# Nanobody substitutions against a bacterial cupin domain

The target was a bacterial cupin type-2 domain-containing protein.

Target sequence: MDVTNYFPGDEMNLIDLGDGIKRKVTAYSDNLMCVEVHFEEGAVGALHSHPHEQITYILSGRFEFNIGGTKKILSAGDSTYKQPNIEHGAVCLEPGVLLDIFTPSRADFL

Starting nanobody, numbered sequentially along the chain: QVQLVESGGGSVQAGGSLRLSCAASGYISSSDVMAWFRQAPGKGDERVAVIVTGFDYINYADSVKGRFTISQDNAKNTVYLQMNSLKPEDTALYYCASSKGSRSKKRIENWGQGTQVTVSS

Predicted complex (target, then binder):
Amino acid sequence: MDVTNYFPGDEMNLIDLGDGIKRKVTAYSDNLMCVEVHFEEGAVGALHSHPHEQITYILSGRFEFNIGGTKKILSAGDSTYKQPNIEHGAVCLEPGVLLDIFTPSRADFL
Amino acid sequence: QVQLVESGGGSVQAGGSLRLSCAASGYISSSDVMAWFRQAPGKGDERVAVIVTGFDYINYADSVKGRFTISQDNAKNTVYLQMNSLKPEDTALYYCASSKGSRSKKRIENWGQGTQVTVSS
């Protein structure tokens, strides 16, 4: 079957992960994935690691990130980069949406 | 496995102060959401204070803002609740709780047994 190029946002599922976090895979291939993550105030993306490289772009809200033990508060328009296997996480300070970009794709999200 | 043990409860007159401690033992955790809850007679549970370890986030219930302060001592693996200007309506069983993160089906994974706080007029 051929490559899927168009992912209309209203056709993609917003999945409730609990504890104030919802997730929507917005587009993907085997090697690249874009994910919206919606946070309520105080919701925690727990410290964890994975082999995927990851960029996060903050669409809205305010977040404190902890990447490799270094903390920084970021808001809409800011970005982070996470190298493979670096420990990272975030807490939502003001409700908002993160755009997570992974390579390779997070097959566990599908 | 995290075990949570509260201490510091007791009886105090209105306007007084108490400091509660919640010691976590037997487990080294990454980032936790640590919270203090209280249950007054005939009422449901109320989350009065939250701290997220590994981050600088703290939140309070409106009913206790300005009077209660949550803090932590990572070296002692202990979370504290300083309660000032206590009122009779603060009378409750106070217990601490922890959660490991957003992927858990549970909001709270561990509970302490609680410590009684009684505030008399």

All structures and binding outcomes here were computed rather than measured.

## Trial 1: G54L

G54, in the binder's CDR2, hydrogen-bonded through its backbone to target N66. With leucine there, predicted affinity was lower, so the starting sequence remained the working design. The variant could not be placed reliably on the target. Glycine may allow a backbone shape or a close approach that a larger residue hinders.

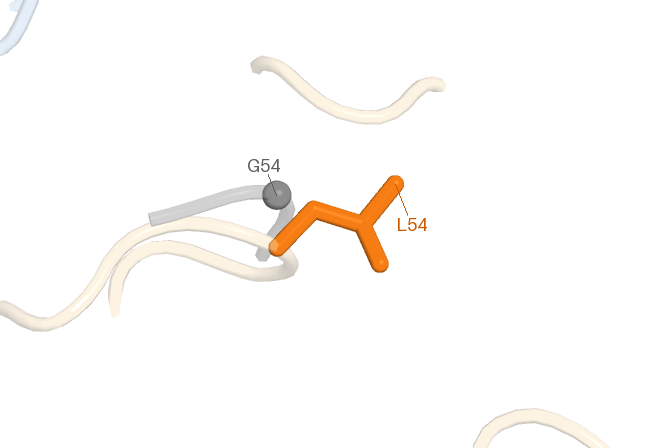
G54L, with no target residue near enough to draw; close-ups show old side chains in gray, new ones in orange and target residues in blue. Throughout, dashed lines are the polar contacts of just the one model drawn; only those that persist from model to model count as bonds in the text.

## Trial 2: S30A and F55I

S30, in CDR1, had no consistent target contact, whereas F55, in CDR2, lay against target L47, E64, N66, G89, A90 and V91. The double variant was much less likely to bind, by the model, and was dropped. Its position on the target was uncertain. Losing the broad aromatic ring seemed the likelier cause, although neither substitution was tested alone.

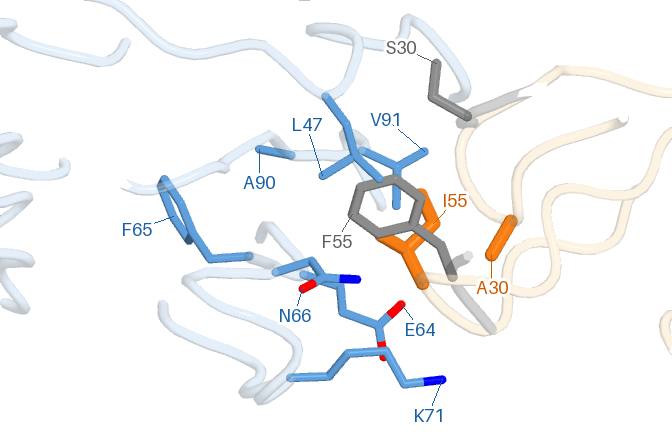
F55I and S30A, overlaid on the earlier pose, with target L47, E64, N66 and V91.

## Trial 3: F55E and R107K

The ring of F55 gave way to glutamate, while R107, a CDR3 residue that only grazed target D19, became lysine. The pair was expected to reduce affinity sharply and was not kept. No dependable binding geometry emerged. A carboxylate would probably suit neither the nonpolar A90 and V91 nor the acidic E64 on the target, though a contribution from R107K could not be excluded.

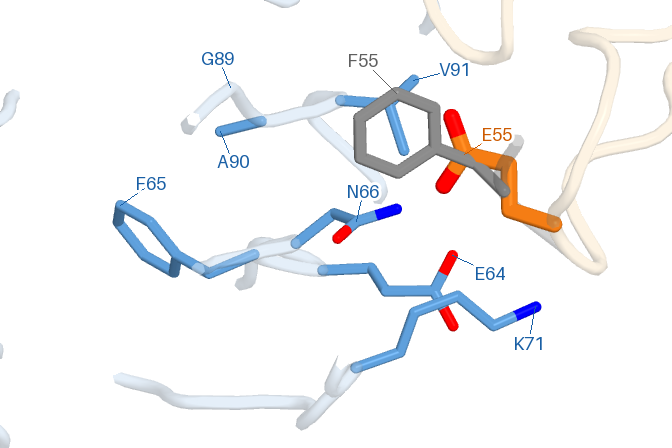
F55E, overlaid on the earlier pose, with target E64, N66, A90 and V91.

## Trial 4: Y57R and G101Y

Y57, in CDR2, rested on target G42 and V91, and G101, in CDR3, brushed target V44 and A46. This variant underperformed in silico and was set aside. The model found no convincing complex. Arginine may have covered the nonpolar surface less well than tyrosine, or the new ring at 101 may have crowded CDR3.

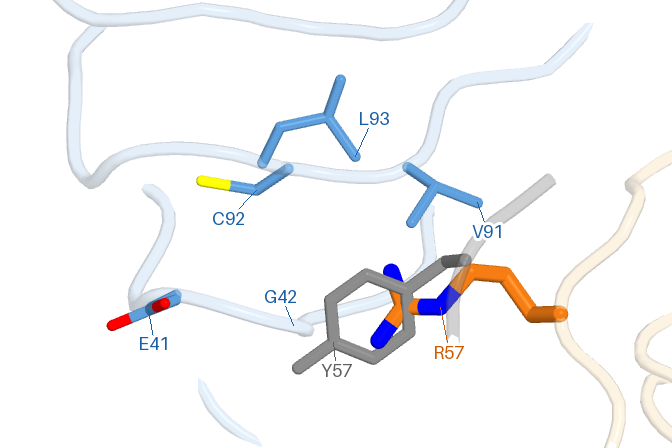
Y57R with target E41, G42, V91 and L93.

## Trial 5: V52N

V52, in CDR2, made a hydrophobic contact with target V44. The asparagine variant was predicted to bind far more weakly, and valine stayed. No reliable pose was obtained. A polar amide is a poor partner for valine, so the result suggested that this site needed a nonpolar side chain.

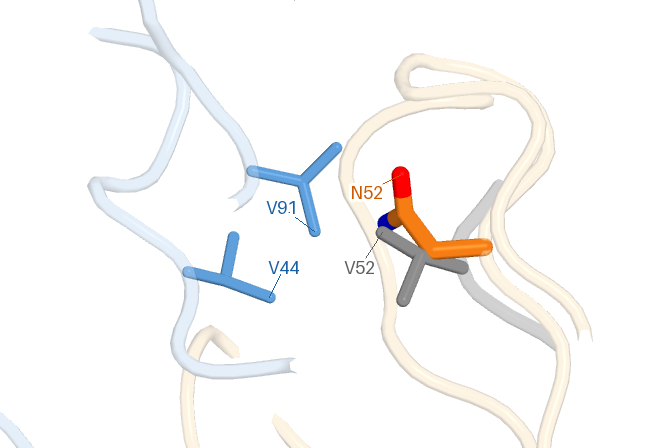
V52N, overlaid on the earlier pose, with target V44 and V91.

## Trial 6: G54K

Lysine replaced G54, whose backbone bonded to target N66. Predicted affinity fell, and the substitution was discarded. The placement of the binder was again doubtful. That both a charged and a hydrophobic side chain fared poorly pointed to limited room or backbone strain.

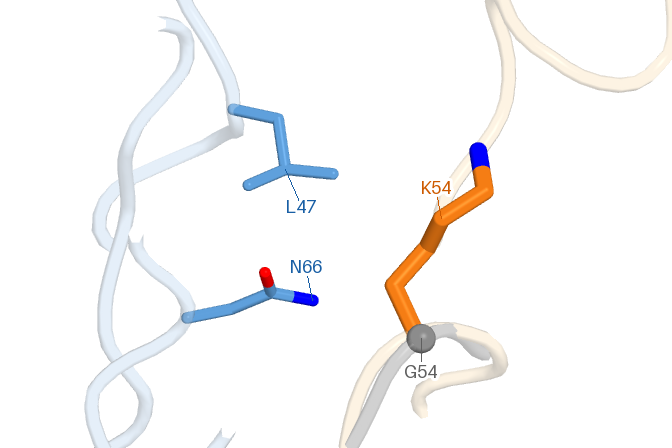
G54K with target L47 and N66.

## Trial 7: S102P

S102, in CDR3, lightly touched target D19, V44 and A46. With proline, the nanobody was less likely to bind, by the model, so serine was retained. The complex was not well defined. Proline restricts the backbone and removes its NH, which may have disturbed the loop's fit.

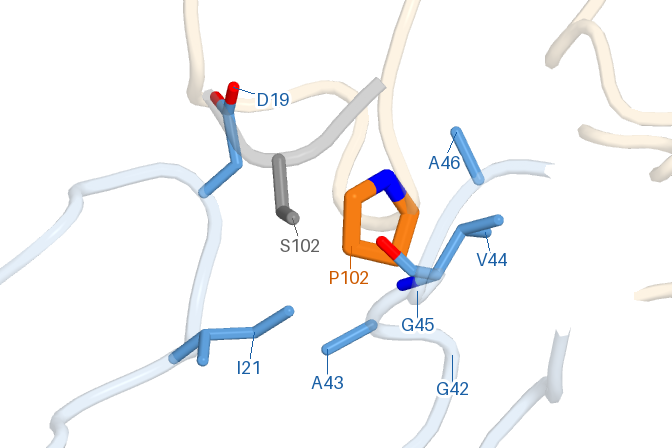
S102P, overlaid on the earlier pose, with target D19, V44 and A46.

## Trial 8: I108F

I108, in CDR3, made no lasting contact with the target. Phenylalanine left predicted affinity essentially unchanged and was not adopted. F108 also stayed off the interface. Elsewhere, binder S102 settled against target D19 and binder R103 hydrogen-bonded to the backbone of target E41, without evident benefit.

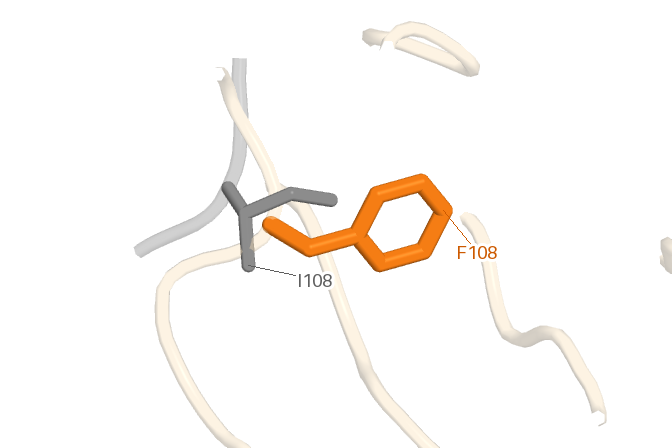
I108F, with no target residue near enough to draw.

## Trial 9: Y57R and N59I

Arginine again replaced Y57, which lay on target G42 and V91, this time alongside isoleucine at N59, a CDR2 residue at the fringe of target E41. Predicted affinity was much lower, and both were rejected. The variant had no trustworthy pose. Two losses sharing Y57R suggested that the tyrosine mattered, but neither trial isolated it.

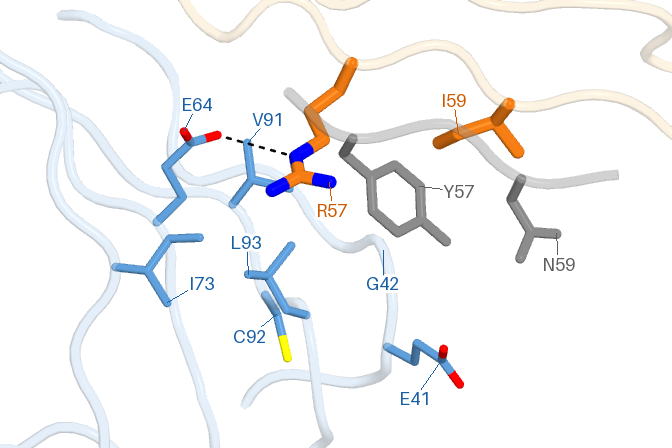
Y57R and N59I with target E41, G42, V91 and L93.

## Trial 10: R103L

R103, in CDR3, sat near another positive charge, target R23. Changing it to leucine was expected to reduce affinity, so arginine remained. The model could not settle on a binding arrangement. Removing the possible repulsion was apparently not enough, perhaps because a bulky hydrophobe fitted poorly here.

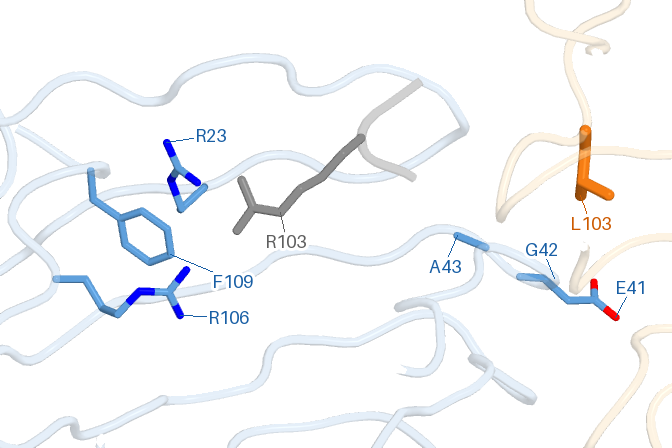
R103L, overlaid on the earlier pose, with target R23, E41, G42 and A43.

## Trial 11: K106W

K106, in CDR3, made only marginal contact with target D19. The tryptophan variant was predicted to bind more weakly and went no further. Its pose was uncertain, leaving the cause unclear, though a positive charge may have been useful near this acidic part of the target.

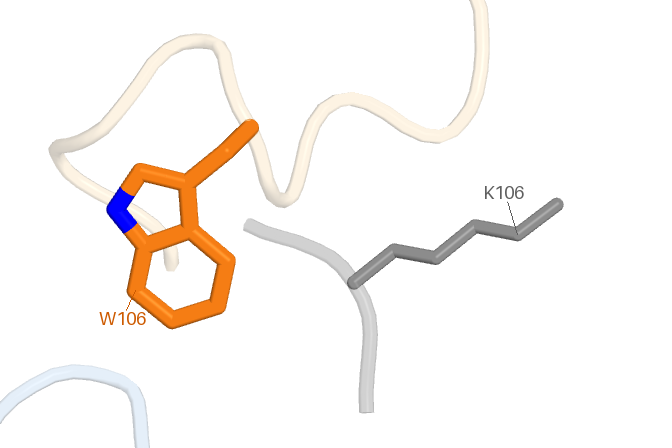
K106W, overlaid on the earlier pose, with no target residue near enough to draw.

## Trial 12: R107Y

R107, at the edge of target D19, was changed to tyrosine. The variant outperformed the starting sequence in silico and became the working design. Y107 only skimmed target G18 and D19, so its direct contacts did not explain the gain. It may have helped position CDR3.

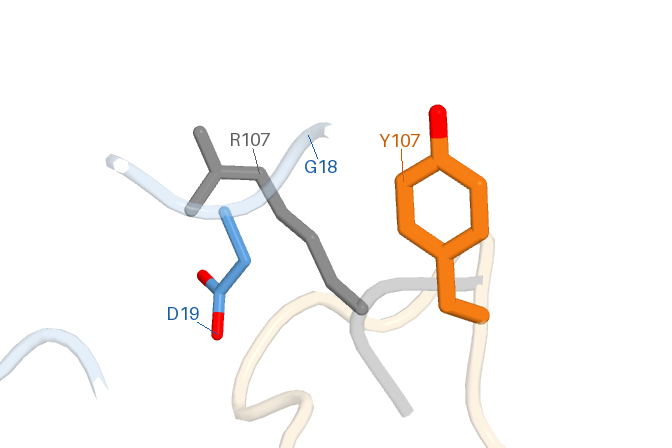
R107Y with target G18 and D19.

## Trial 13: R103T

In the current working design, R103 formed a salt bridge and a backbone hydrogen bond with target D19. It also lay against target G42 and bonded to that residue's backbone. Threonine was expected to enhance affinity greatly and was carried forward.

T103 stayed against G42, now with a backbone-to-backbone hydrogen bond, and binder K106 gained a salt bridge to target E40. A compact polar residue may have let the loop seat more closely than arginine or leucine did, although leucine was tested before R107Y was present.

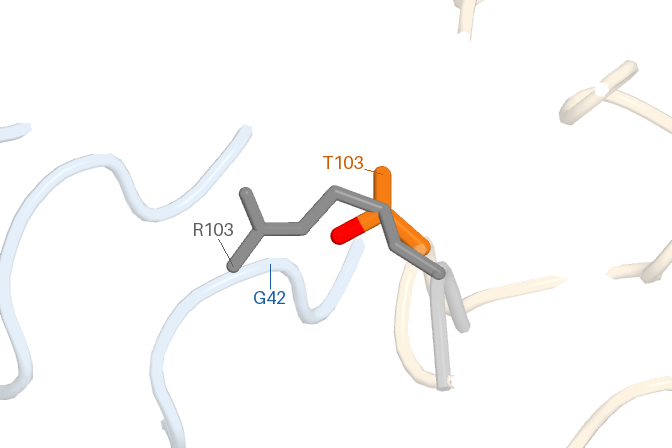
R103T with target G42, the earlier binder overlaid on the new pose.

## Trial 14: G54Q

G54, still bonded through its backbone to target N66, became glutamine. Predicted affinity dropped steeply, and the working design kept its glycine.

Q54 leaned on target L47, and CDR2 rearranged. The backbone of binder F55 took over the bond to N66, the backbone of D56 switched from target E64 to K71, and Y57 met E64. Binder V52 lost its contact with target V44, and F55 its contact with E64. Making room for a side chain seemed to displace the loop, consistent with the leucine and lysine results.

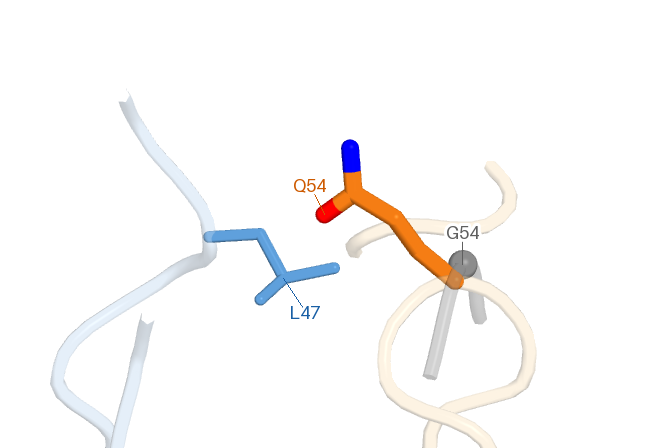
G54Q with target L47, the earlier binder overlaid on the new pose.

## Trial 15: D56K and E109Y

D56, in CDR2, formed a salt bridge with target K71 and a backbone hydrogen bond with the like-charged target E64. E109, in CDR3, was close to another acid, target D19. Together the substitutions underperformed in silico, and neither was kept.

K56 preserved the backbone bond and touched K71, but the salt bridge was gone, while Y109 found no regular partner. Placing two lysines together may have cost more than relieving the acidic pairs gained, though the substitutions were not separated.

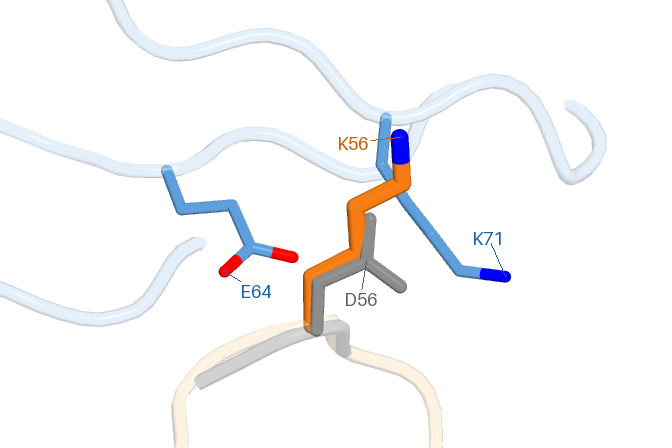
D56K with target E64 and K71.

## Trial 16: K106H

K106, by now in a salt bridge with target E40, was replaced by histidine. The variant was less likely to bind, by the model, and lysine stayed. H106 had no persistent target contact, although binder T103 gained a hydrogen bond to the backbone of target G42. Histidine is shorter and mostly neutral, so, as with tryptophan, the lost charge was a plausible cause.

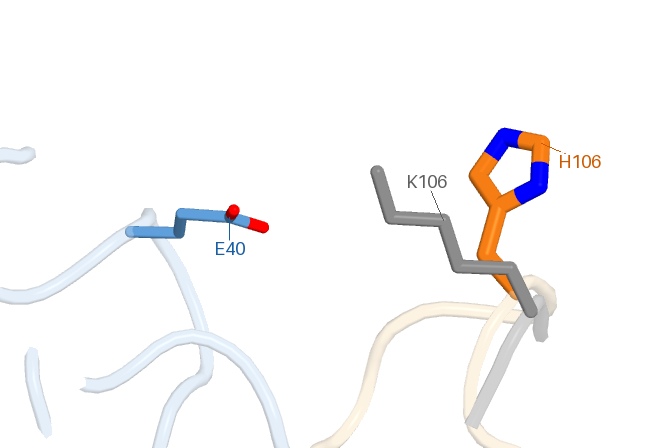
K106H with target E40.

## Trial 17: S30R and V52I

S30 had no stable partner, while V52 sat against target V44 and V91. The double variant was predicted to bind more tightly and became the working design.

R30 reached across to lie on target L47 and form a salt bridge with E87. I52 retained the contact with V91, and binder F55 picked up V44. Both F55 and D56 drew away from target E64, which cost a backbone hydrogen bond but relieved a like-charge pairing. The new salt bridge and the hydrophobic repacking could each have helped, and their shares were unknown.

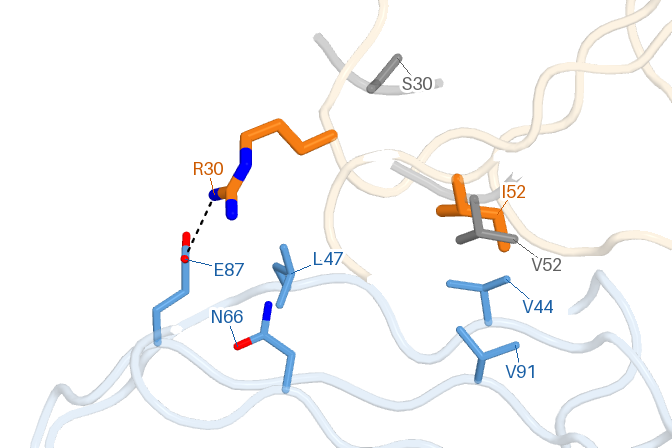
V52I and S30R with target V44, L47, E87 and V91.

## Trial 18: I108F

I108, still without a consistent target contact, was again changed to phenylalanine. The variant performed about the same in silico, and isoleucine was retained. F108 once more remained clear of the target, which probably explained the indifference.

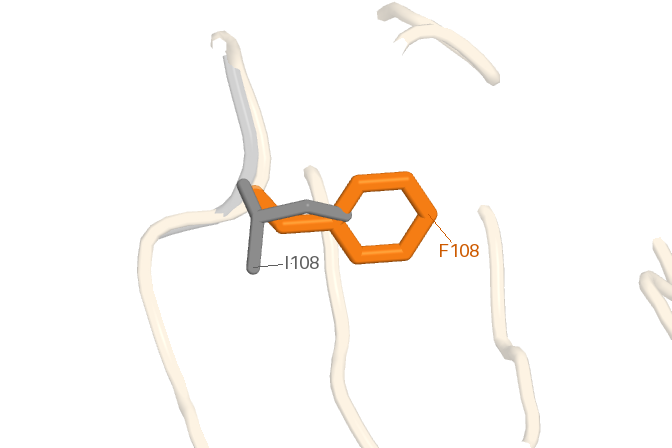
I108F, with no target residue near enough to draw.

## What the predictions favor against this target

The best design came from trial 17 and carried S30R, V52I, R103T and R107Y. It was predicted to bind much more tightly than the starting nanobody, with a confidently modelled interface.

Final sequence: QVQLVESGGGSVQAGGSLRLSCAASGYISRSDVMAWFRQAPGKGDERVAVIITGFDYINYADSVKGRFTISQDNAKNTVYLQMNSLKPEDTALYYCASSKGSTSKKYIENWGQGTQVTVSS

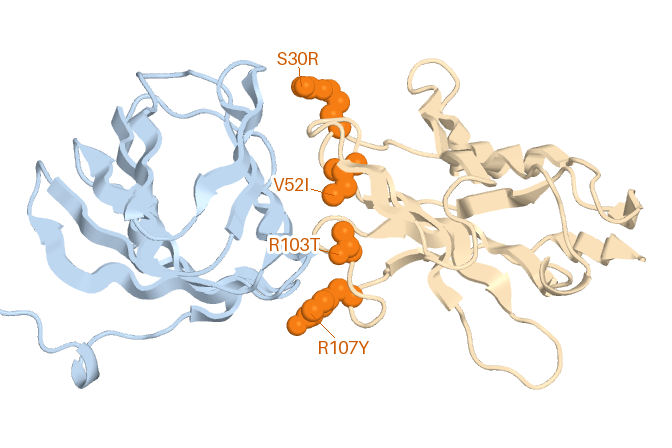
The final complex, with the target in pale blue, the binder in pale orange and side chains that differ from the start as orange spheres.

The predictions favored a nonpolar CDR2 core over the target's strands. Binder F55 covered target V44, L47, N66, G89, A90 and V91, with I52 on V91 and Y57 on V91 and L93. Position 52 suited a branched hydrophobe, and asparagine was costly. Aromatic rings at 55 and 57 appeared worth preserving, although they were only replaced in paired substitutions. Position 54 favored glycine, bonded to target N66, over every replacement tried.

CDR3 appeared to need a close backbone fit, with binder G101 hydrogen-bonded to target V44 and T103 to G42. The model preferred threonine to arginine or leucine at 103, and disfavored proline at 102. Tyrosine suited 107, where it ultimately lay on target D19, G20 and E40 and hydrogen-bonded to E40. Phenylalanine at 108 offered nothing.

Around this core, the best design paired opposite charges: binder R30 with target E87, D56 with K71, and K106 with E40. Binder S31 added a hydrogen bond to the backbone of target L47. Overall, the predictions favored keeping these pairs and avoiding polar residues in the hydrophobic core or bulk where the loops approached the target closely.